Researcher: What is the starting design, and how does it sit on its target, a type III secretion protein?

Target: MNATDKWLQWWAFAWRFAHPHWHTLDASPAEVRSLHASASTGFDIAPCLPCLPAASLMQLAQAPLSHYDALLQRVEHICRPTLPTTLDAAERLWCQRLGKVLRSQGWLEPADDVLQLLRAWVEPAVWQRLRLRFAPARIEALEQKPVPPISAAKLLTLWQTVLWHQLPADKESDHAVTPHD

Starting minibinder: MRERRRRRDKRLLRKIRFLLEKALNSDSSTVLRHFRYIKKYVSGRDYPSPAFIKALEYADAFFKQSPRFPTVETAKEQIRIILRLIRIFEREL

Folding the sequences together gives this model.
């Protein structure tokens, strides 16, 4: 299945790729089948004609859950470099250099979830689907705050650069998606 | 029984695909009447496939938005995307 088909499958069936805690809905098998017809409502996803995104966004939507943690850890250090991190020295330096270029200190309040930057970058219809990759309690807390007012150009640079930095891991993750075939 | 449901849903998906392909080159009221008939025909049936229900959602969204596309080429681009989705939905059956 090519990248475009994987994106469209994810767009149509985002619920299938959701964090496990979304699947704890207390519903009968008949309600689950009916909810597939209306799954958008049960997950607060508006029906929307799909678009074909830039390659970086396609890569993000298709990334394994395990790689989201590594991605967000880097974004965290780019924006809040004084906070403790488990990144090695080379990765800390890389993040600090990018943070200086972007002038990203102050983009997030100390209590803000780093996911606010993802929410700020992607279009609302994409966010409605992409947020399912994360725990529902985390998303509920996050969405109580306004989207950070960061320029679209800086957000694009941040995410394209971090995702491009991750490319070798993404190829490795294709291998890791089916480790026990 | 499951195989009979799959054959039915595949046949109806092909009809939806045909209607989308005709939408720009035929009387849109005729196309809409056929599409509404398909929706009504399946609305009370038990256990329609999730893939077929998704195809109906995207077809419905397209027909609702089609008068508002700025150009025929924009509408054709959207049809091509939805037709790729319908192929994916057919594989899910």
């Amino acid at each position: 299945m090519n990248a475009t088909d994987k994106w469209l499958q994810w767009w149509a069936f985002a619920w299938r790729f959701a964090h496990p805690h979304w699947h704890t809905l207390d519903a009968s098998p008949a309600e689950v089948r009916s909810l597939h017809a209306s799954a958008s409502t049960g997950f607060d996803i508006a029906p929307c004609l799909p678009c074909l995104p830039a390659a970086s966004l396609m890569q993000l939507a298709q990334a394994p859950l395990s790689h989201y943690d590594a991605l967000l850890q880097r974004v965290e250090h780019i924006c809040r470099p004084t906070l403790p991190t488990t990144l090695d020295a080379a990765e800390r330096l890389w993040c600090q250099r990018l943070g200086k270029v972007l002038r990203s200190q102050g983009w997030l309040e100390p209590a803000d979830d780093v996911l606010q930057l993802l929410r700020a970058w992607v279009e609302p219809a994409v966010w409605q689907r992409l947020r399912l990759r994360f725990a529902p309690a985390r998303i509920e807390a996050l969405e109580q705050k306004p989207v950070p007012p960061i320029s679209a150009a800086k957000l694009l640079t941040l995410w394209q650069t971090v995702l491009w930095h991750q490319l070798p891991a993404d190829k490795e993750s294709d291998h890791a998606v089916t480790p026990h075939d | 029984m499951r195989e009979r449901r799959r054959r039915r849903d595949k046949r109806l998906l092909r009809k939806i695909r045909f209607l989308l392909e005709k939408a720009l080159n035929s009387d849109s009221s005729t196309v809409l009447r056929h599409f509404r008939y398909i929706k009504k025909y399946v609305s009370g049936r038990d256990y329609p496939s999730p893939a077929f229900i998704k195809a109906l959602e995207y077809a419905d969204a397209f027909f609702k938005q089609s008068p508002r596309f700025p150009t025929v080429e924009t509408a054709k681009e959207q049809i091509r995307i939805i037709l790729r989705l319908i192929r994916i939905f057919e594989r899910e059956l």

Modeller: It binds mainly through its third and fourth helices in the model. Binder Ile81, Leu85, Ile88 and Phe89 cover a patch formed by target Leu8, Ala12, Phe13 and Pro50, while binder Tyr58 meets target Trp11. Binder Arg84 and Glu92 form salt bridges with target Asp5 and Arg16, respectively. All structures and outcomes here are predicted, not measured. Each round edits the template, the best binder so far.

Researcher: The first round changes alanine 51 to valine. That third-helix alanine has no steady target contact.

Modeller: It scores above the start and becomes the template. Valine makes no steady contact either, but binder Tyr58 trades target Pro50 for Pro47, and binder Phe62 reaches target Leu49. The larger side chain may subtly reseat the helix.

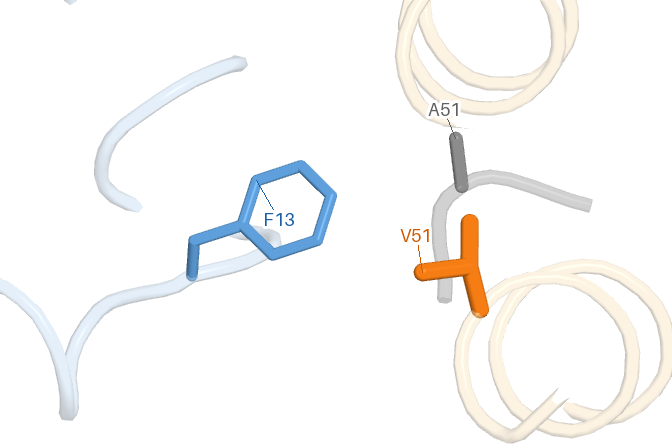
Alanine 51 to valine near target Phe13, with the old side chain gray, the new orange and target residues blue. Dashes in these pictures mark polar contacts in a single prediction; the discussion ignores those that don't recur across predictions.

Researcher: What about glutamate 57 to leucine with phenylalanine 62 to leucine? The originals rest on target Pro47 and Leu49, respectively.

Modeller: The pair scores level with the template, which stays. Binder Leu57 keeps the proline contact, suggesting it needs no charge, while the smaller Leu62 only grazes target Leu49.

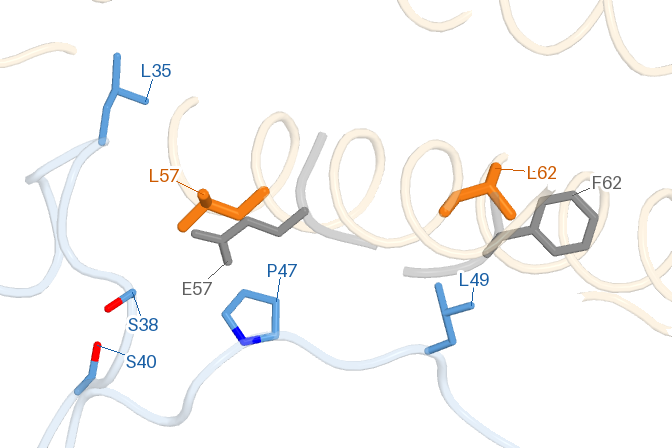
Glutamate 57 and phenylalanine 62, each to leucine, with target Ser38, Pro47 and Leu49.

Researcher: Next come serine 43 to glutamine, aspartate 46 to asparagine and arginine 68 to serine. None steadily touches the target.

Modeller: Predicted binding is about the same, so none is kept. The replacements also stay clear of the target, which probably explains the indifference.

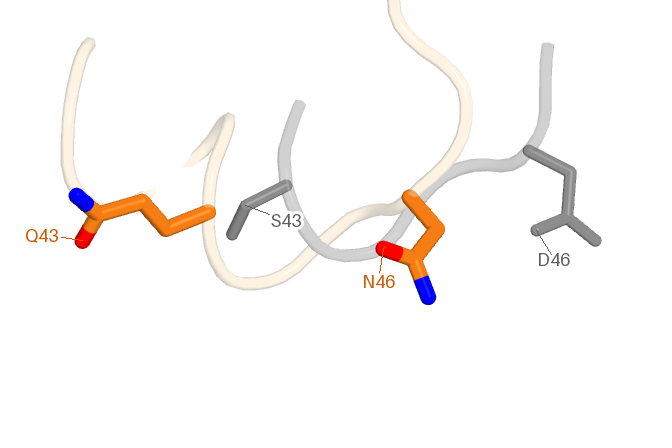
Serine 43 to glutamine and aspartate 46 to asparagine, with no target residue close enough to draw.

Researcher: And glutamine 65 to methionine, isoleucine 81 to valine and glutamate 92 to lysine? In order, they touch target Leu49, Pro50 with Leu52, and Phe13 with Arg16.

Modeller: This variant is predicted to bind worse and is dropped. The packing partners remain, but binder Lys92 puts a positive charge beside target Arg16 where a salt bridge was, and Val81 offers less hydrophobic surface. No single edit can be blamed.

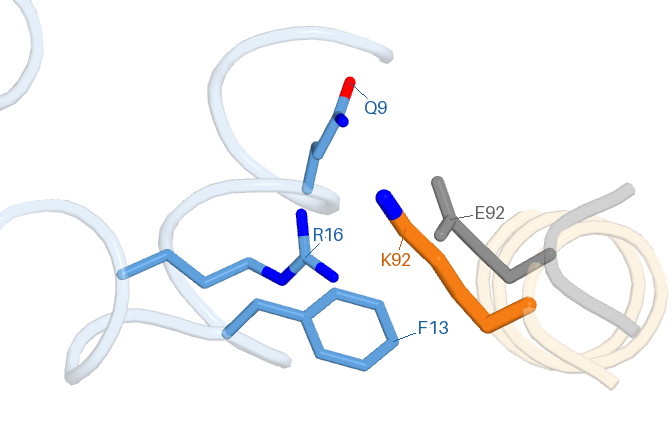
Glutamate 92 to lysine beside target Gln9, Phe13 and Arg16.

Researcher: How about glutamate 57 to lysine and phenylalanine 89 to histidine? The glutamate lies against target Pro47, the phenylalanine against target Ala12 and Phe13.

Modeller: They score far below the template and are discarded. The binder has no reliable placement, so there are no new contacts to read. A polar histidine plausibly suits that hydrophobic patch poorly, though the charge reversal could contribute.

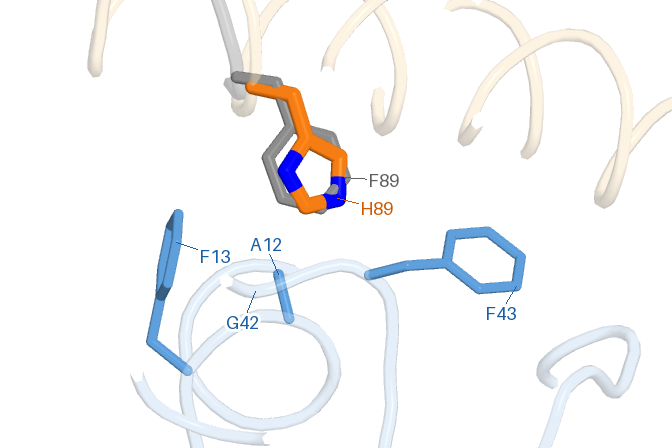
Phenylalanine 89 to histidine near target Ala12 and Phe13.

Researcher: Now arginine 84 to tyrosine, alone. In the template it lies along target Thr4 and Leu8.

Modeller: Predicted binding is worse, so arginine stays. Tyrosine keeps only target Leu8. A flexible, positive side chain probably fits better at this polar edge, near target Asp5.

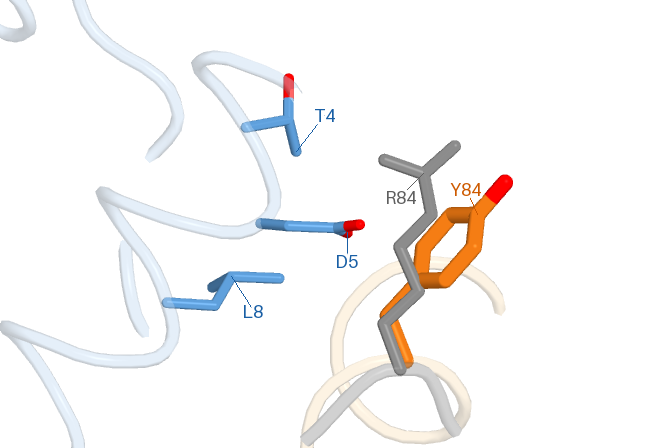
Arginine 84 to tyrosine beside target Thr4, Asp5 and Leu8.

Researcher: Take proline 50 to arginine, tyrosine 58 to phenylalanine and isoleucine 88 to lysine. The proline touches target His36. The tyrosine packs against target Trp11, Pro47 and Cys48, hydrogen bonding to Arg129 and the Trp11 backbone. The isoleucine covers target Leu8, Gln9 and Phe13.

Modeller: The trio scores far below the template and is set aside. No convincing complex emerges. Losing the tyrosine hydroxyl, pushing lysine into a largely hydrophobic contact or removing proline's rigidity could each be responsible.

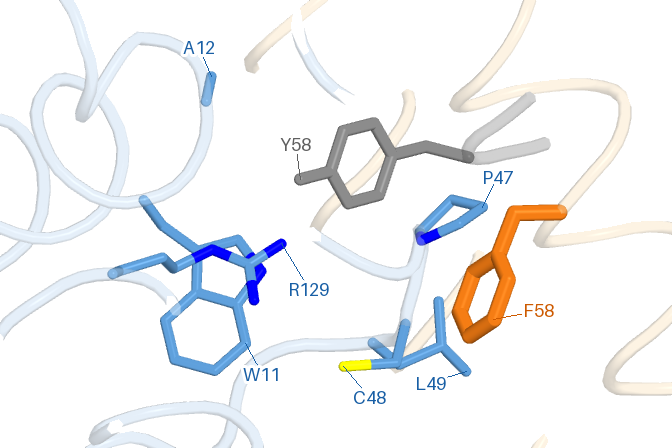
Tyrosine 58 to phenylalanine, overlaid on the template's pose, with target Trp11, Pro47, Cys48 and Arg129.

Researcher: What of tyrosine 37 to arginine and glutamine 78 to lysine? The tyrosine has no lasting target contact, and the glutamine just brushes target Leu49 and Pro50.

Modeller: Together they are predicted to bind better, and both enter the template. Binder Arg37 stays off the target, while Lys78 settles against target Leu49, perhaps through its long hydrocarbon stem. Binder Ile82 also regains that leucine, and Arg84 hydrogen bonds to target Asn2. The credit cannot be divided.

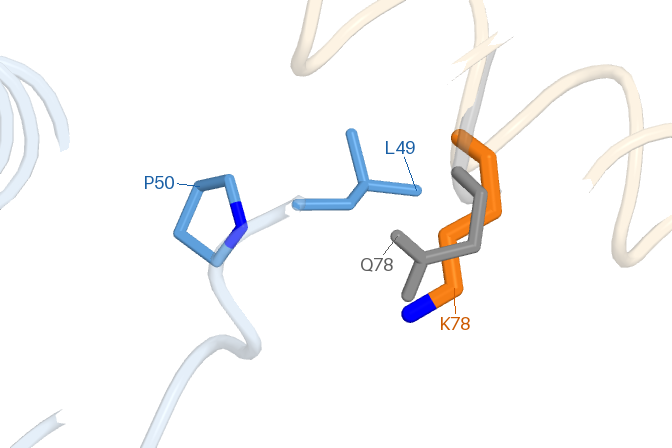
Glutamine 78 to lysine near target Leu49 and Pro50.

Researcher: Then arginine 84 to alanine, isoleucine 88 to proline and glutamate 92 to methionine? The arginine engages target Asn2, Thr4, Asp5 and Leu8, the isoleucine target Leu8, Gln9 and Phe13, and the glutamate target Phe13 and Arg16.

Modeller: Binding is predicted to be far worse, and the template stands. The model finds no dependable pose. Proline probably disrupts the fourth helix, and the groups that made both salt bridges disappear with it.

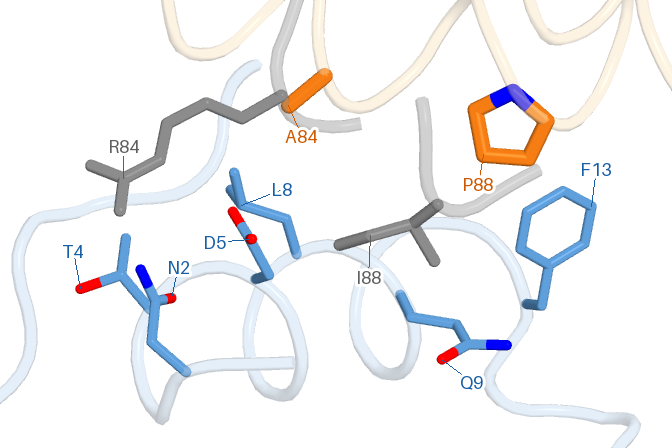
Arginine 84 to alanine and isoleucine 88 to proline, with target Asn2, Asp5, Leu8 and Phe13.

Researcher: On the same helix, consider isoleucine 82 to methionine, leucine 85 to phenylalanine and isoleucine 88 to valine. In order, they contact target Leu49, Leu8 with Pro50, and Leu8 with Gln9 and Phe13.

Modeller: This set scores above the template and replaces it. Binder Met82 and Val88 keep their predecessors' partners, while Phe85 adds target Trp11 and Ala12. Binder Lys54 also gains a hydrogen bond to target Ser40. The ring may fill the hydrophobic patch more completely, though it is not tested alone.

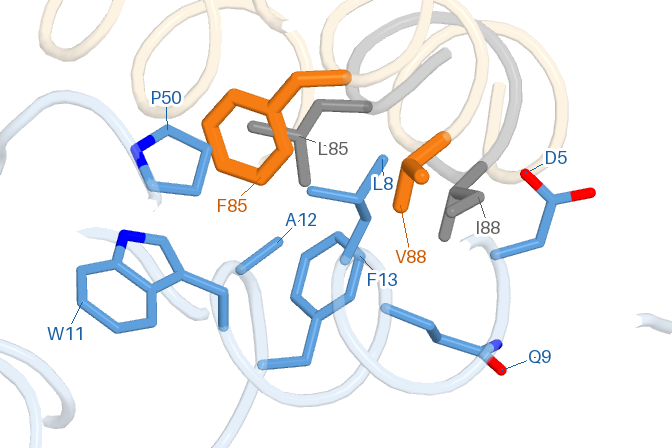
Leucine 85 to phenylalanine and isoleucine 88 to valine, with target Leu8, Trp11, Ala12, Phe13 and Pro50.

Researcher: What does glutamate 92 to arginine do by itself? The glutamate still leans on target Phe13 and pairs with target Arg16.

Modeller: It scores about even and is not adopted. Arginine keeps the Phe13 contact while placing like charges together. The salt bridge therefore seems dispensable, which weakens charge repulsion as the explanation for the earlier Lys92 variant.

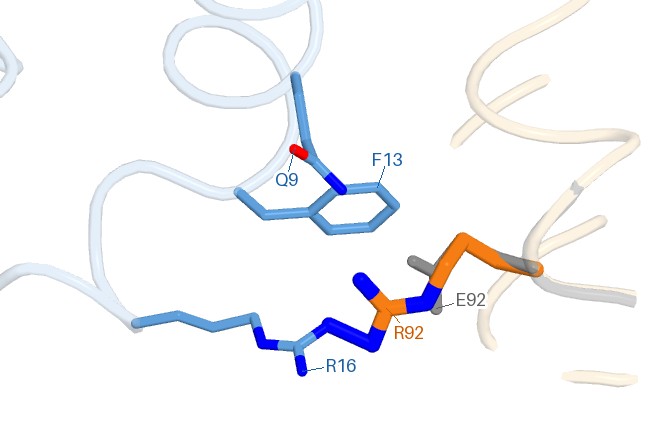
Glutamate 92 to arginine beside target Gln9, Phe13 and Arg16.

Researcher: Next are tyrosine 47 to aspartate, lysine 54 to aspartate and glutamate 92 to alanine. The loop tyrosine now lacks a steady contact, the lysine hydrogen bonds to target Ser40, and the glutamate meets target Phe13 and Arg16.

Modeller: The combination is predicted to bind better and becomes the template. Binder Asp54 hydrogen bonds to target Ser38 and Ser40, including the latter's backbone. The backbones of binder Val42 and Arg45 now bond to target His36. Binder Asp47 makes no steady contact, and Ala92 retains target Phe13. A short hydrogen bond acceptor plausibly suits the serine loop, though the three edits share the result.

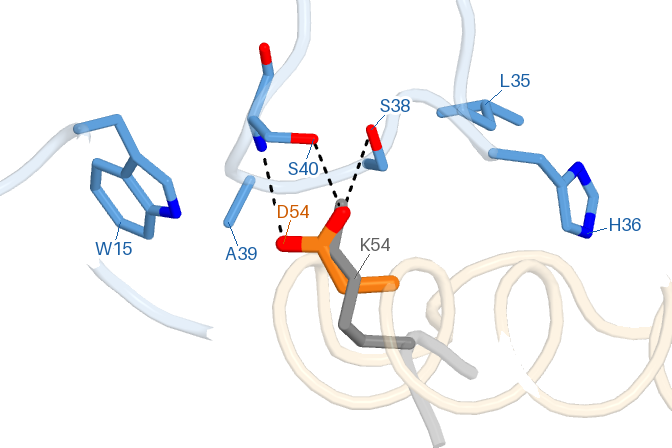
Lysine 54 to aspartate with target His36, Ser38, Ala39 and Ser40.

Researcher: And proline 48 to glutamine, alanine 61 to proline and isoleucine 81 to phenylalanine? They touch target His36, Pro47 and Leu52, respectively.

Modeller: That design scores far below the template and goes no further. The binder shifts, its Gln48 and Pro61 lose touch with the target, and backbone hydrogen bonds to target His36 and Ala39 vanish. Binder Phe81 reaches more of the target, including Leu8 and Cys51, but proline inside the third helix may outweigh that.

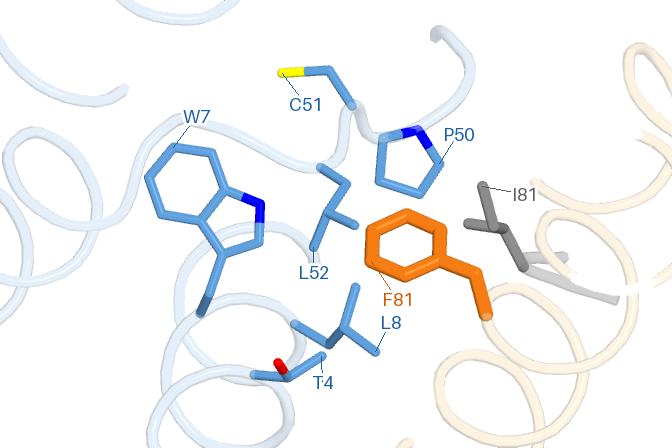
Isoleucine 81 to phenylalanine with target Leu8, Pro50, Cys51 and Leu52.

Researcher: What about tyrosine 58 to serine? Its ring sits against target Trp11, Pro47 and Cys48, and it hydrogen bonds to target Arg129.

Modeller: This single edit is predicted to bind far worse, so tyrosine remains. Serine scarcely reaches target Pro47 and Cys48, and the backbone bonds to target His36 and Ala39 are lost too. Tyrosine appears to anchor the region, and a hydroxyl without the ring's bulk and reach cannot substitute.

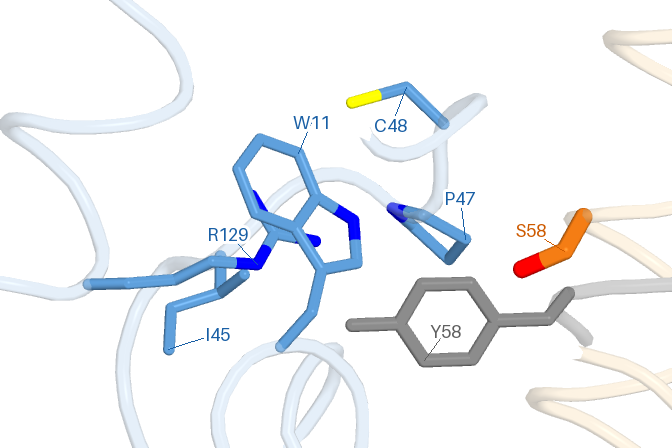
Tyrosine 58 to serine with target Trp11, Pro47, Cys48 and Arg129.

Researcher: How do serine 43 to tyrosine, glutamate 57 to leucine and isoleucine 81 to tyrosine fare? The serine skims target His36, while the others contact target Pro47 and Leu52, respectively.

Modeller: They score much like the template, which is retained. Binder Tyr43 packs against target His36, Leu57 keeps target Pro47, and Tyr81 spreads from target Leu8 to Leu52, bonding to the Cys51 backbone. The contacts don't explain why nothing is gained, but an aromatic ring seems tolerable at position 81.

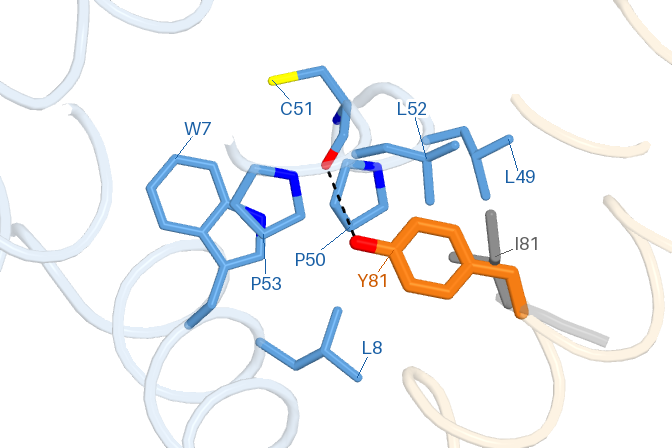
Isoleucine 81 to tyrosine with target Leu8, Leu49, Pro50, Cys51 and Leu52.

Researcher: And glutamate 57 to tyrosine, where the glutamate rests on target Pro47?

Modeller: Predicted binding is essentially unchanged, so glutamate stays. Tyrosine keeps that contact and adds target Ser38 and a hydrogen bond to the His36 backbone, while binder Arg84 loses target Leu8. Gains and losses may cancel.

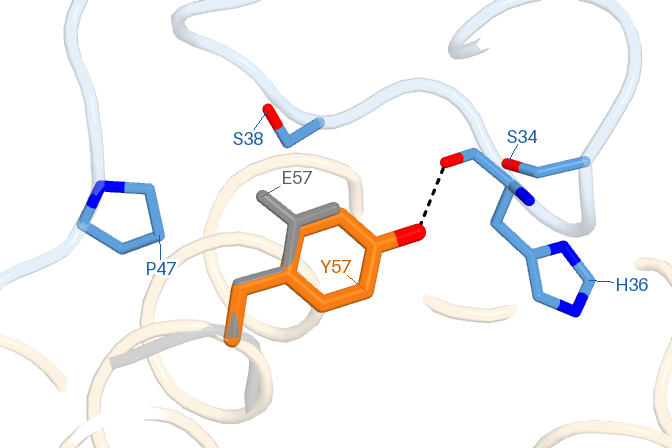
Glutamate 57 to tyrosine with target His36, Ser38 and Pro47.

Researcher: Which design is best overall?

Modeller: The template from round twelve, which scores far above the start and has a confidently predicted interface. It carries Arg37, Asp47, Val51, Asp54, Lys78, Met82, Phe85, Val88 and Ala92.

Final design: MRERRRRRDKRLLRKIRFLLEKALNSDSSTVLRHFRRIKKYVSGRDDPSPVFIDALEYADAFFKQSPRFPTVETAKEKIRIMLRFIRVFERAL

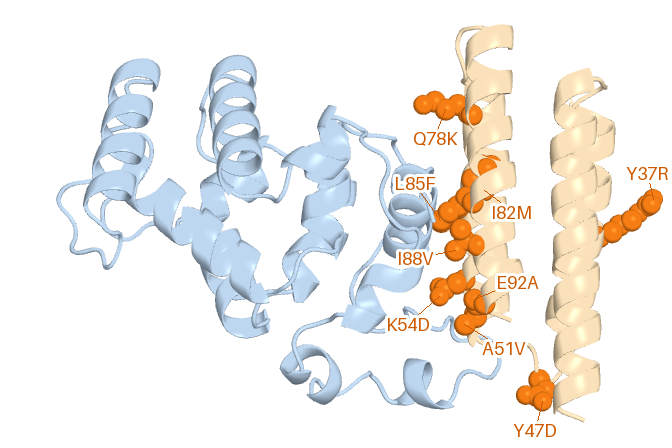
The final complex, with the target pale blue, the binder pale orange and side chains that differ from the start as orange spheres.

Researcher: So what does this target want from a binder?

Modeller: The predictions favor a hydrophobic helix face over target Leu8, Trp11, Ala12 and Phe13, supplied by binder Phe85, Val88 and Phe89, with Phe62, Lys78 and Met82 against target Leu49. The clearest single-edit evidence supports binder Tyr58 reaching target Trp11 and Arg129, Arg84 near target Asp5, and valine over alanine at 51. Aspartate at binder position 54 appears to suit target Ser38 and Ser40, though that evidence comes from combined edits. Binder positions 57 and 92 accept varied side chains, and extra contacts alone bring no assured gain.

The predictions argue against shrinking Tyr58 or replacing Arg84 with tyrosine. Less directly, they disfavor prolines within the contact helices and polar or charged side chains at binder positions 88 and 89.